# Shaping a nanobody against formate dehydrogenase subunit delta

The target is formate dehydrogenase subunit delta from Gammaproteobacteria. Its binding site is a mostly helical surface that includes a short loop.

Target sequence: MSEQQLSNLIKMLEQIIANNLHQGEAAEVAEVAATHVHNFWARSMKQLIINLANTHPEQLSTVALQAVVLLQAKSVGQPASFNP

Starting nanobody: QVQLQESGGGLVQAGGSLRLSCAVSGSSFSDYQMGWYRQAPGKQREFVASINSDGTPLYRDSVKGRFTISRDNAKNTVYLQMNSLKPEDTAVYYCNAREGDFGSYYGSKSYWGQGTQVTVSS

Co-folded model of the target and the binder:
Amino acid sequence: MSEQQLSNLIKMLEQIIANNLHQGEAAEVAEVAATHVHNFWARSMKQLIINLANTHPEQLSTVALQAVVLLQAKSVGQPASFNP
Amino acid sequence: QVQLQESGGGLVQAGGSLRLSCAVSGSSFSDYQMGWYRQAPGKQREFVASINSDGTPLYRDSVKGRFTISRDNAKNTVYLQMNSLKPEDTAVYYCNAREGDFGSYYGSKSYWGQGTQVTVSS
């Protein structure tokens, strides 16, 4: 919903990627970025970037998109967000 | 303008297979990252698979081992082979083509097809 919030998340993710280009090829960089986001971003921030990747993938670099796909896999073991 | 036309959807029983095709016209197919996304009723669209211009695939975790994306640059076509289909795979499947490797900050654009219905009965 907030364009500014989403724009900031995109910039943060792309900065993480830029700061880690030395890790290797795209897959290694994407894994490092996904691990960082998984460990340190709030759940709402993770959900927003995941939704963006699903609806407007062109707004992310191809490495960032790969990072978000990896992030989704890391999130599979988390409880569903519902009130059981 | 870039036009994408999906085909190959239909009704199939659980455990069955379908192959989706997406033909791309009006531009340089070999330079695009191609992708498949899906949207079930009442849900947001979700990533299924993509294939870079160099042929490197990427999959949603829940479809790894069951789905295979491929591309044929001579035919300007991307494919999604879907095996071991489950009822939760029921959705409209959309083809996506995106220009370039950079985000919207650098002017990347994407194009979407009209979708093809896949229904997996139990």

Numbering runs sequentially along each chain, without an antibody scheme. Initially, the binder's framework and CDR2 meet target N54, P57, Q66, V69 and A73, while CDR3 follows the target from P57 to T62. All structures and changes in binding here are computed, not measured.

## 1. S28T/D31E/D54G/R98F

Does S28T/D31E/D54G/R98F leave binding better or worse than in the starting design? Worse, by prediction.

Of these binder residues, only R98 has steady contacts, hydrogen bonding to the backbone of target P57 and L60. Phenylalanine cannot donate those bonds, a plausible cause. The start remains the working design until a candidate beats it.

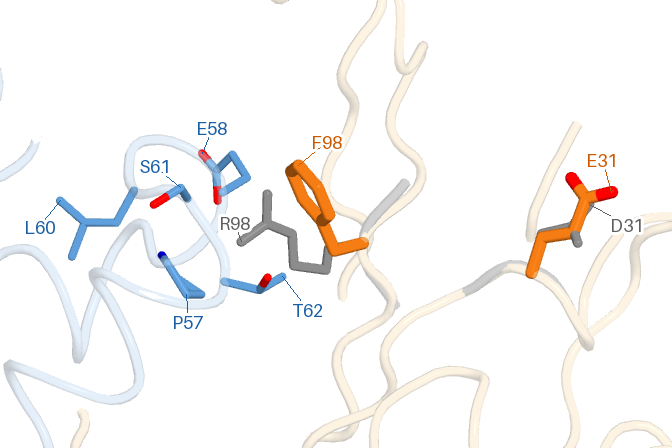
R98F and D31E are overlaid on the earlier pose with target P57, E58 and L60 (old side chains gray, new orange, target blue). Each close-up shows one of several predicted models, with close polar atoms joined by dashes; the description keeps to bonds found in a majority of the models.

## 2. L58P/G103S/S108E

Is a colleague justified in thinking that L58P/G103S/S108E binds more poorly than the working design? Yes, predicted binding is far weaker.

Binder L58 rests against target Q66 and V69. Proline may disturb that packing, while glutamate at binder 108 could repel target E58.

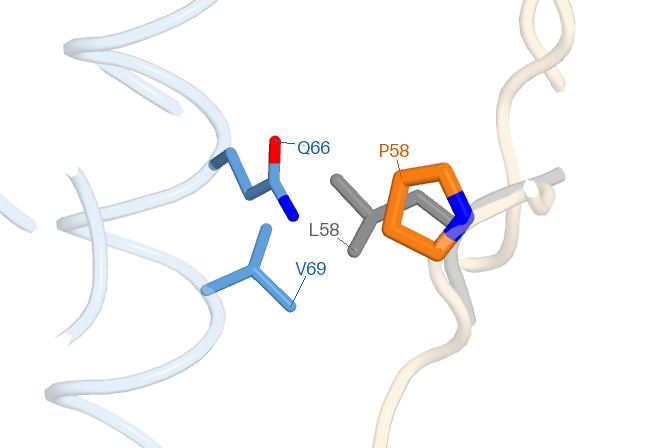
L58P is overlaid on the earlier pose beside target Q66 and V69.

## 3. L58E/G103S/S104I/S108Y

What is the expected outcome of L58E/G103S/S104I/S108Y? Probably diminished binding.

A charge replaces the binder leucine facing nonpolar target V69, and branched isoleucine replaces binder S104, whose backbone bonds to target E58. Either could hurt, but no reliable pose emerges to show new contacts.

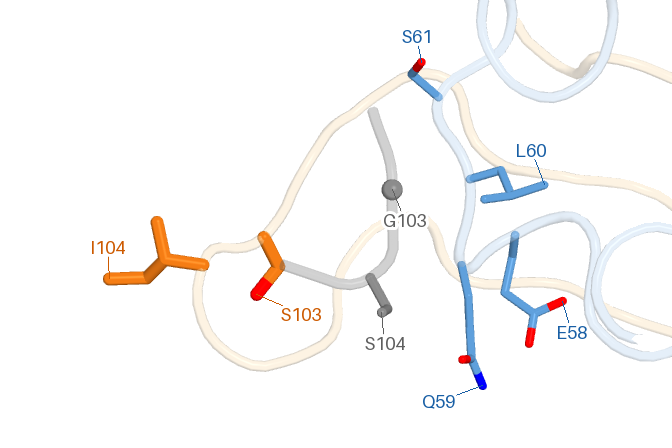
S104I and G103S are overlaid on the earlier pose with target E58 through S61.

## 4. G100S/F102M/G103M

Would G100S/F102M/G103M hurt binding? Yes, it is predicted to hurt badly.

These binder residues only graze the target, so contacts explain little. Losing two glycines may restrict the shapes CDR3 can adopt.

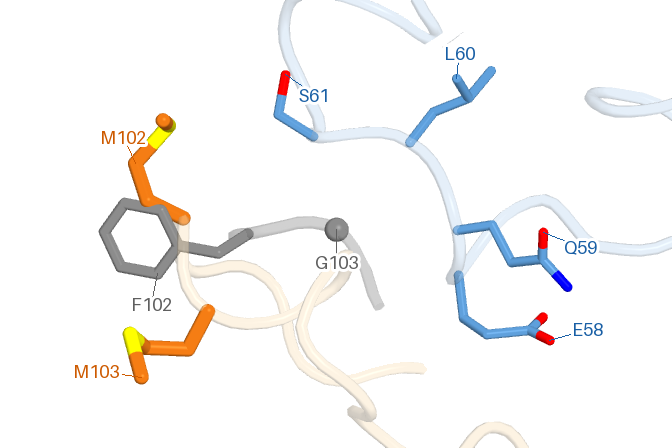
G103M and F102M appear on the earlier pose with target E58 through S61.

## 5. G100S/G103R/S104K

Is binding better or worse with G100S/G103R/S104K? It is computed to be worse.

Two long, positive side chains replace small ones near target E58 and Q59. Any attraction to the glutamate apparently fails to repay the changes to CDR3.

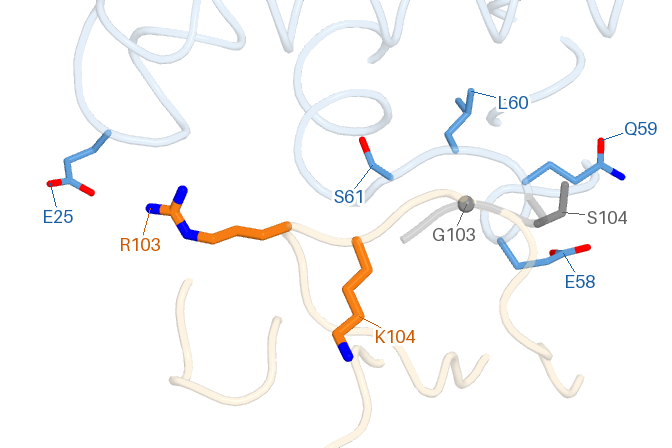
G103R and S104K appear on the earlier pose with target E25, E58 and Q59.

## 6. N52D/F102K

Is it true, as a colleague suspects, that N52D/F102K weakens binding? Yes, the prediction agrees.

Binder N52 has no steady contact, and binder F102 merely brushes target E58, L60 and S61. The contacts leave this loss unexplained.

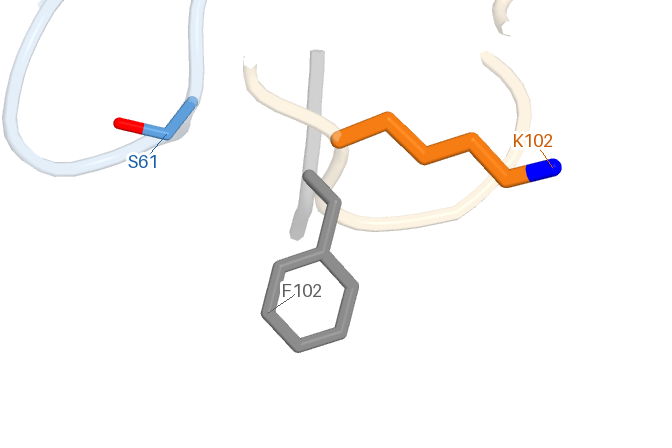
F102K is shown with target S61.

## 7. D101V/G103R

What should we expect from D101V/G103R? Probably much weaker binding.

Binder D101 lies against target T62, and their backbones share a hydrogen bond. Branched valine might distort that pairing, though the arginine could also be responsible.

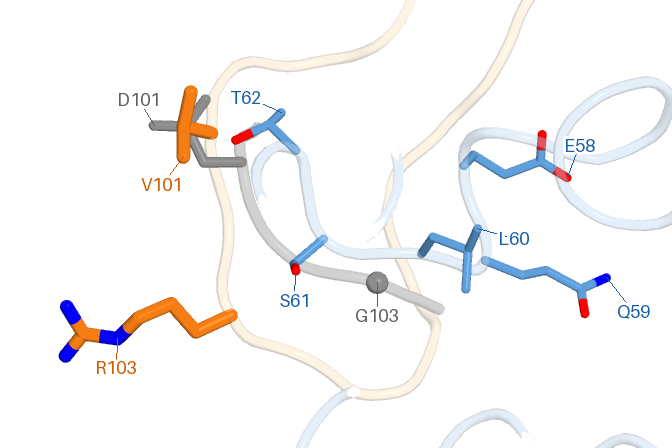
G103R and D101V are placed on the earlier pose with target E58 through T62.

## 8. D101Y/S104L

Would D101Y/S104L loosen the binder's hold? Yes, the predicted loss is large.

Binder D101 and S104 pair with the backbone of target T62 and E58, respectively. Bulkier side chains may push those backbones out of alignment.

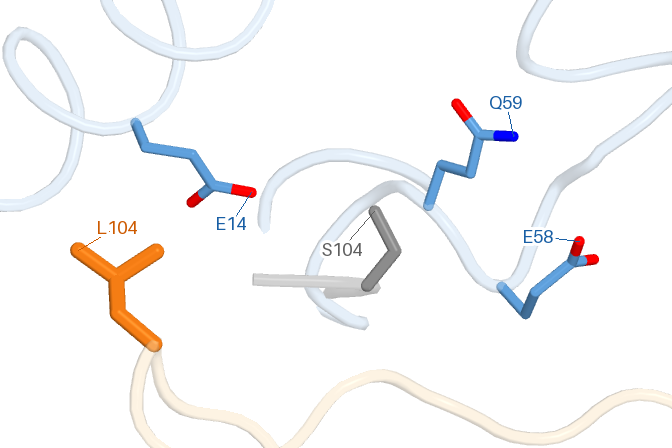
S104L is placed on the earlier pose with target E14, E58 and Q59.

## 9. Q33L/G100S/D101N/G103Q

Does Q33L/G100S/D101N/G103Q strengthen or weaken binding? Modelled binding weakens sharply.

Asparagine keeps the size of binder D101 beside target T62 but removes its charge. The other mutated positions make only glancing contacts, and no single cause can be separated out.

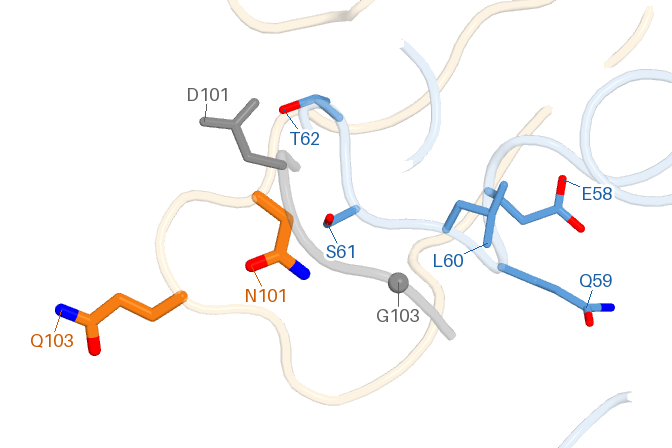
D101N and G103Q are overlaid on the earlier pose with target E58 through T62.

## 10. G100S/G103R

Does a colleague's view that G100S/G103R binds more poorly hold up? Yes, it is predicted to bind far more poorly.

Both binder glycines skim the target, so added side chains may disturb the fit. Candidate 5 adds S104K to this pair and loses less, suggesting that the lysine partly compensates.

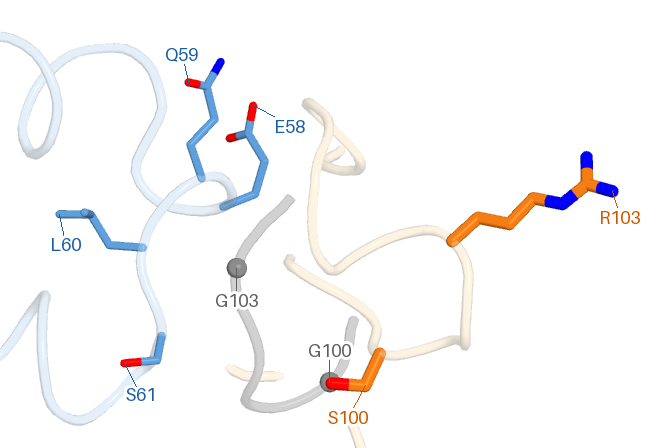
G103R and G100S appear on the earlier pose with target E58 through S61.

## 11. L58F/D101H/G103Q/S108N

What is the expected effect of L58F/D101H/G103Q/S108N? Probably greatly diminished binding.

Rings replace binder L58, against target Q66 and V69, and binder D101, against target T62. Either may fit awkwardly, but the candidate's pose is too uncertain to tell.

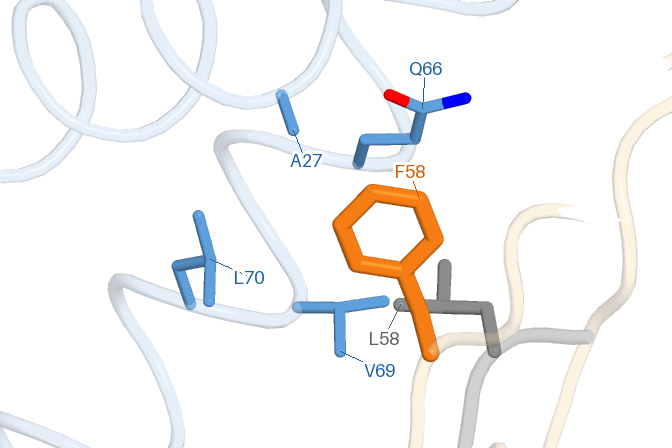
L58F is shown with target A27, Q66, V69 and L70.

## 12. L58I/D101S/S104Y/S110A

Would L58I/D101S/S104Y/S110A harm binding? Yes, severely, according to the prediction.

Every mutated position contacts the target. Alanine cannot keep the hydrogen bond from binder S110 to target E58, and the mutations at binder 101 and 104 may unsettle their backbone bonds.

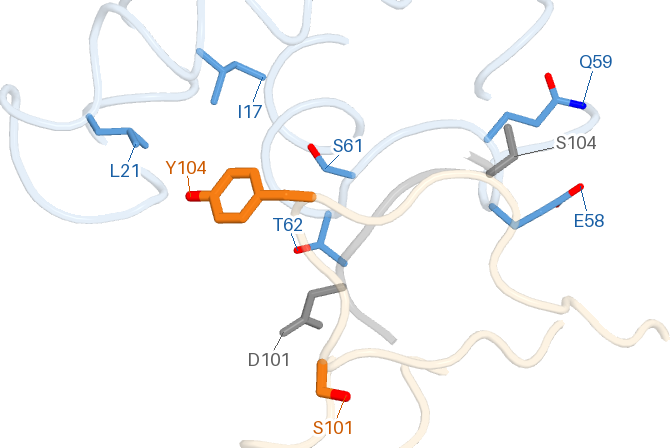
S104Y and D101S appear on the earlier pose with target I17, L21, E58, Q59 and T62.

## 13. Y32L/T56G/R98F

Does Y32L/T56G/R98F bind better or worse than the working design? Far worse, as modelled.

Binder Y32 and T56 have no lasting contacts. As in candidate 1, suspicion falls on losing the bonds from binder R98 to the target backbone, although R98F is not isolated.

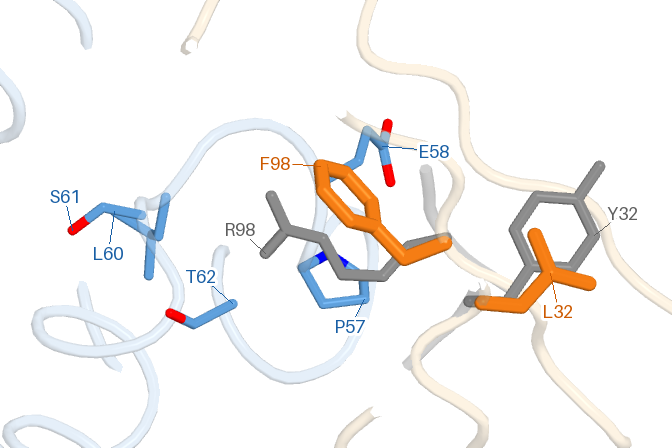
R98F and Y32L are placed on the earlier pose with target P57, E58 and L60.

## 14. R98K/F102K/S110G

Is it true, as a colleague thinks, that R98K/F102K/S110G binds more poorly? No, it is predicted to bind more strongly, and it becomes the working design.

Binder K98 keeps arginine's hydrogen bond to the backbone of target L60 and lies against P57 and E58, though the bond to P57 goes. Unlike phenylalanine, lysine preserves a positive donor suited to carbonyl oxygens and a nearby acid.

Binder K102 has no steady contact, and G110 gives up serine's bond to target E58. Meanwhile, binder D101 trades its backbone pairing with target T62 for side-chain bonds and meets target S61. The gain may come from CDR3 settling differently.

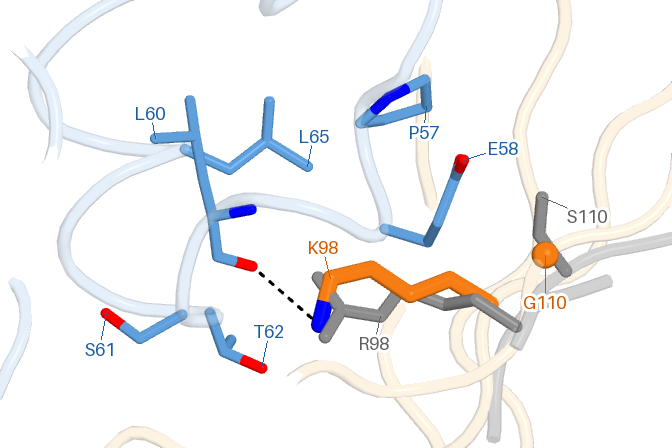
R98K and S110G are shown with target P57, E58 and L60.

## 15. G103Y/S108G

What is the expected outcome of G103Y/S108G? Probably improved binding, so both mutations carry forward.

In the working design, binder G103 has no steady contact. Tyrosine there reaches target I17, L21 and V63, a nonpolar patch suited to an aromatic ring. Binder G108 loses serine's hydrogen bonds to the backbone of target E58.

The pose shifts: binder D101 returns to backbone bonding with target T62, and binder K102 pairs with the backbone of target V63. Burying the ring plausibly drives the gain, though the new glycine may allow the shift. Evidently binder 103 need not be small.

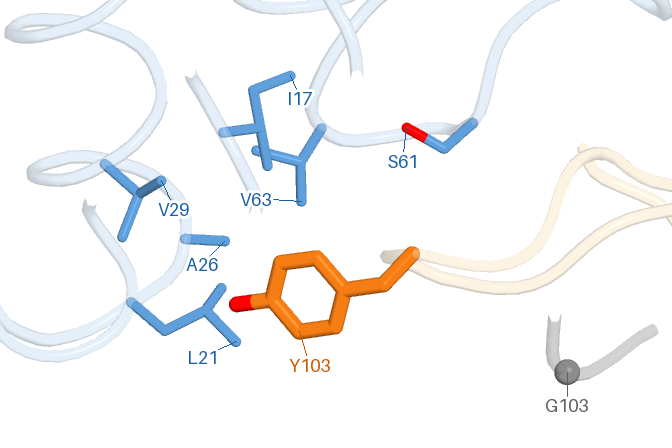
G103Y is shown with target I17, L21 and V63, with the old binder laid onto the new pose.

## 16. L58F/N96G

Would L58F/N96G hurt binding? Yes, a steep drop is predicted, so neither mutation is kept.

Phenylalanine may crowd target Q66 and V69, where leucine fits. Binder N96 only brushes target P57, but glycine there could loosen the base of CDR3.

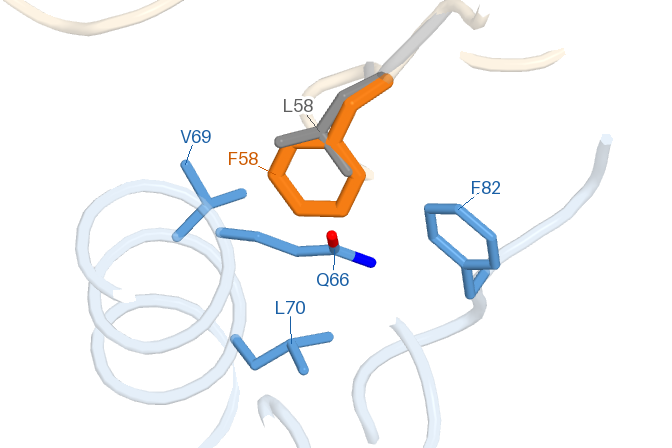
L58F is overlaid on the earlier pose with target Q66, V69, L70 and F82.

## 17. Q33D/N52D/Y105V/G107R

Does Q33D/N52D/Y105V/G107R leave binding better or worse? Better, by prediction, making this the working design.

Where binder Q33 grazes target T62, D33 rests against it and forms a hydrogen bond, as suits a carboxylate beside threonine. Binder Y105 contacts target I10, E14, L60 and S61, whereas the smaller V105 sits against target Q59 and L60 and bonds through its backbone to E14.

Binder D52 still only skims target T62, and binder 107 remains without steady contact. Binder Y103 gains a backbone bond to target S61, while framework R45 and W112 lose bonds to target N54 and T55. Q33D and Y105V are the likeliest contributors, but neither is isolated.

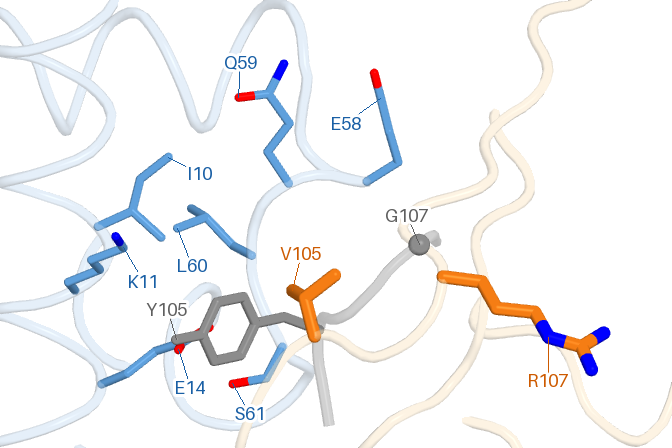
Y105V and G107R are shown with target I10, E14, Q59 and L60.

## 18. Y59H/D101F/V105T

Would you agree with a colleague that Y59H/D101F/V105T binds more poorly? Yes, computed binding is far weaker, and the working design stays.

Phenylalanine may disrupt the backbone bonds from binder 101 to target T62. Threonine adds polarity where binder V105 meets target L60, while binder Y59 has little contact to lose.

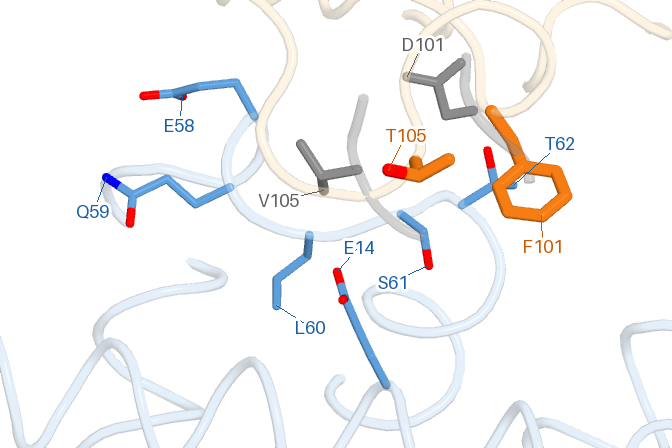
D101F and V105T appear on the earlier pose with target E14, Q59, L60 and T62.

## 19. L58D/D101N/G108N/G110N

What should we expect from L58D/D101N/G108N/G110N? Probably much weaker binding, so the candidate is dropped.

Aspartate puts a charge where binder L58 covers target V69. Changing binder D101 and both glycines near target E58 may also reshape CDR3, though no dependable pose confirms this.

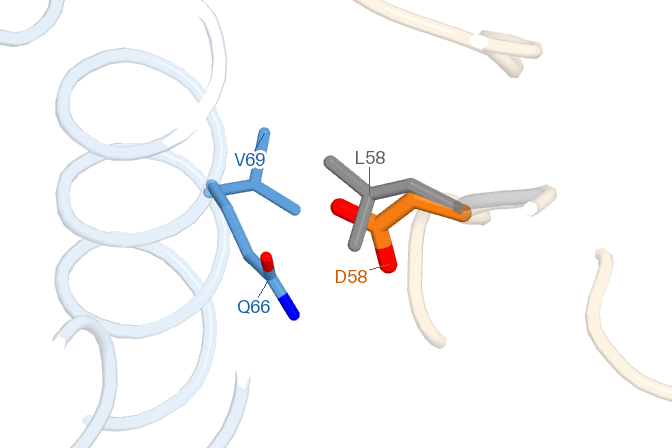
L58D is placed on the earlier pose beside target Q66 and V69.

## What this target wants

The best design is candidate 17, predicted to bind far better than the start, with a confidently modelled interface. It carries Q33D/N52D/R98K/F102K/G103Y/Y105V/G107R/S108G/S110G.

Final sequence: QVQLQESGGGLVQAGGSLRLSCAVSGSSFSDYDMGWYRQAPGKQREFVASIDSDGTPLYRDSVKGRFTISRDNAKNTVYLQMNSLKPEDTAVYYCNAKEGDKYSVYRGKGYWGQGTQVTVSS

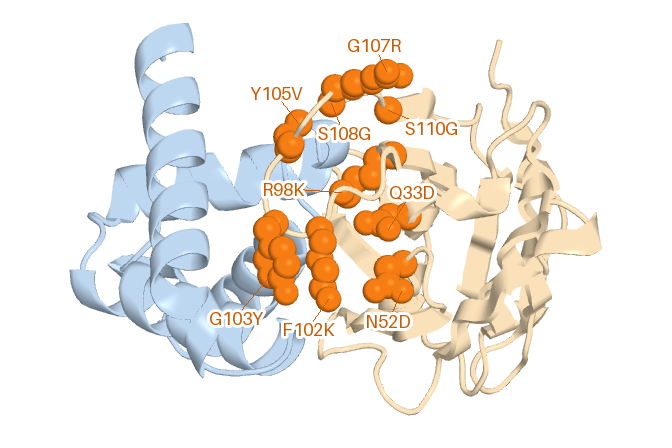
The final complex shows the target in pale blue and the binder in pale orange, with mutated side chains as orange spheres.

The predictions favor a CDR3 whose backbone at 101 to 103 bonds along target S61, T62 and V63. Around it, they favor an aromatic ring at binder 103 for target I17, L21 and V63, a compact nonpolar residue at binder 105 near target L60, a positive donor at binder 98 for that leucine's backbone, and an acceptor at binder 33 for target T62. Binder Y37, F47, W112 and L58 supply aromatic and aliphatic packing across target N54, P57, Q66 and V69.

The predictions disfavor phenylalanine at binder 98 and every candidate that replaces binder L58 or D101. These lessons come from grouped mutations, so context matters: N52D and F102K lose as a pair, yet both belong to the final design.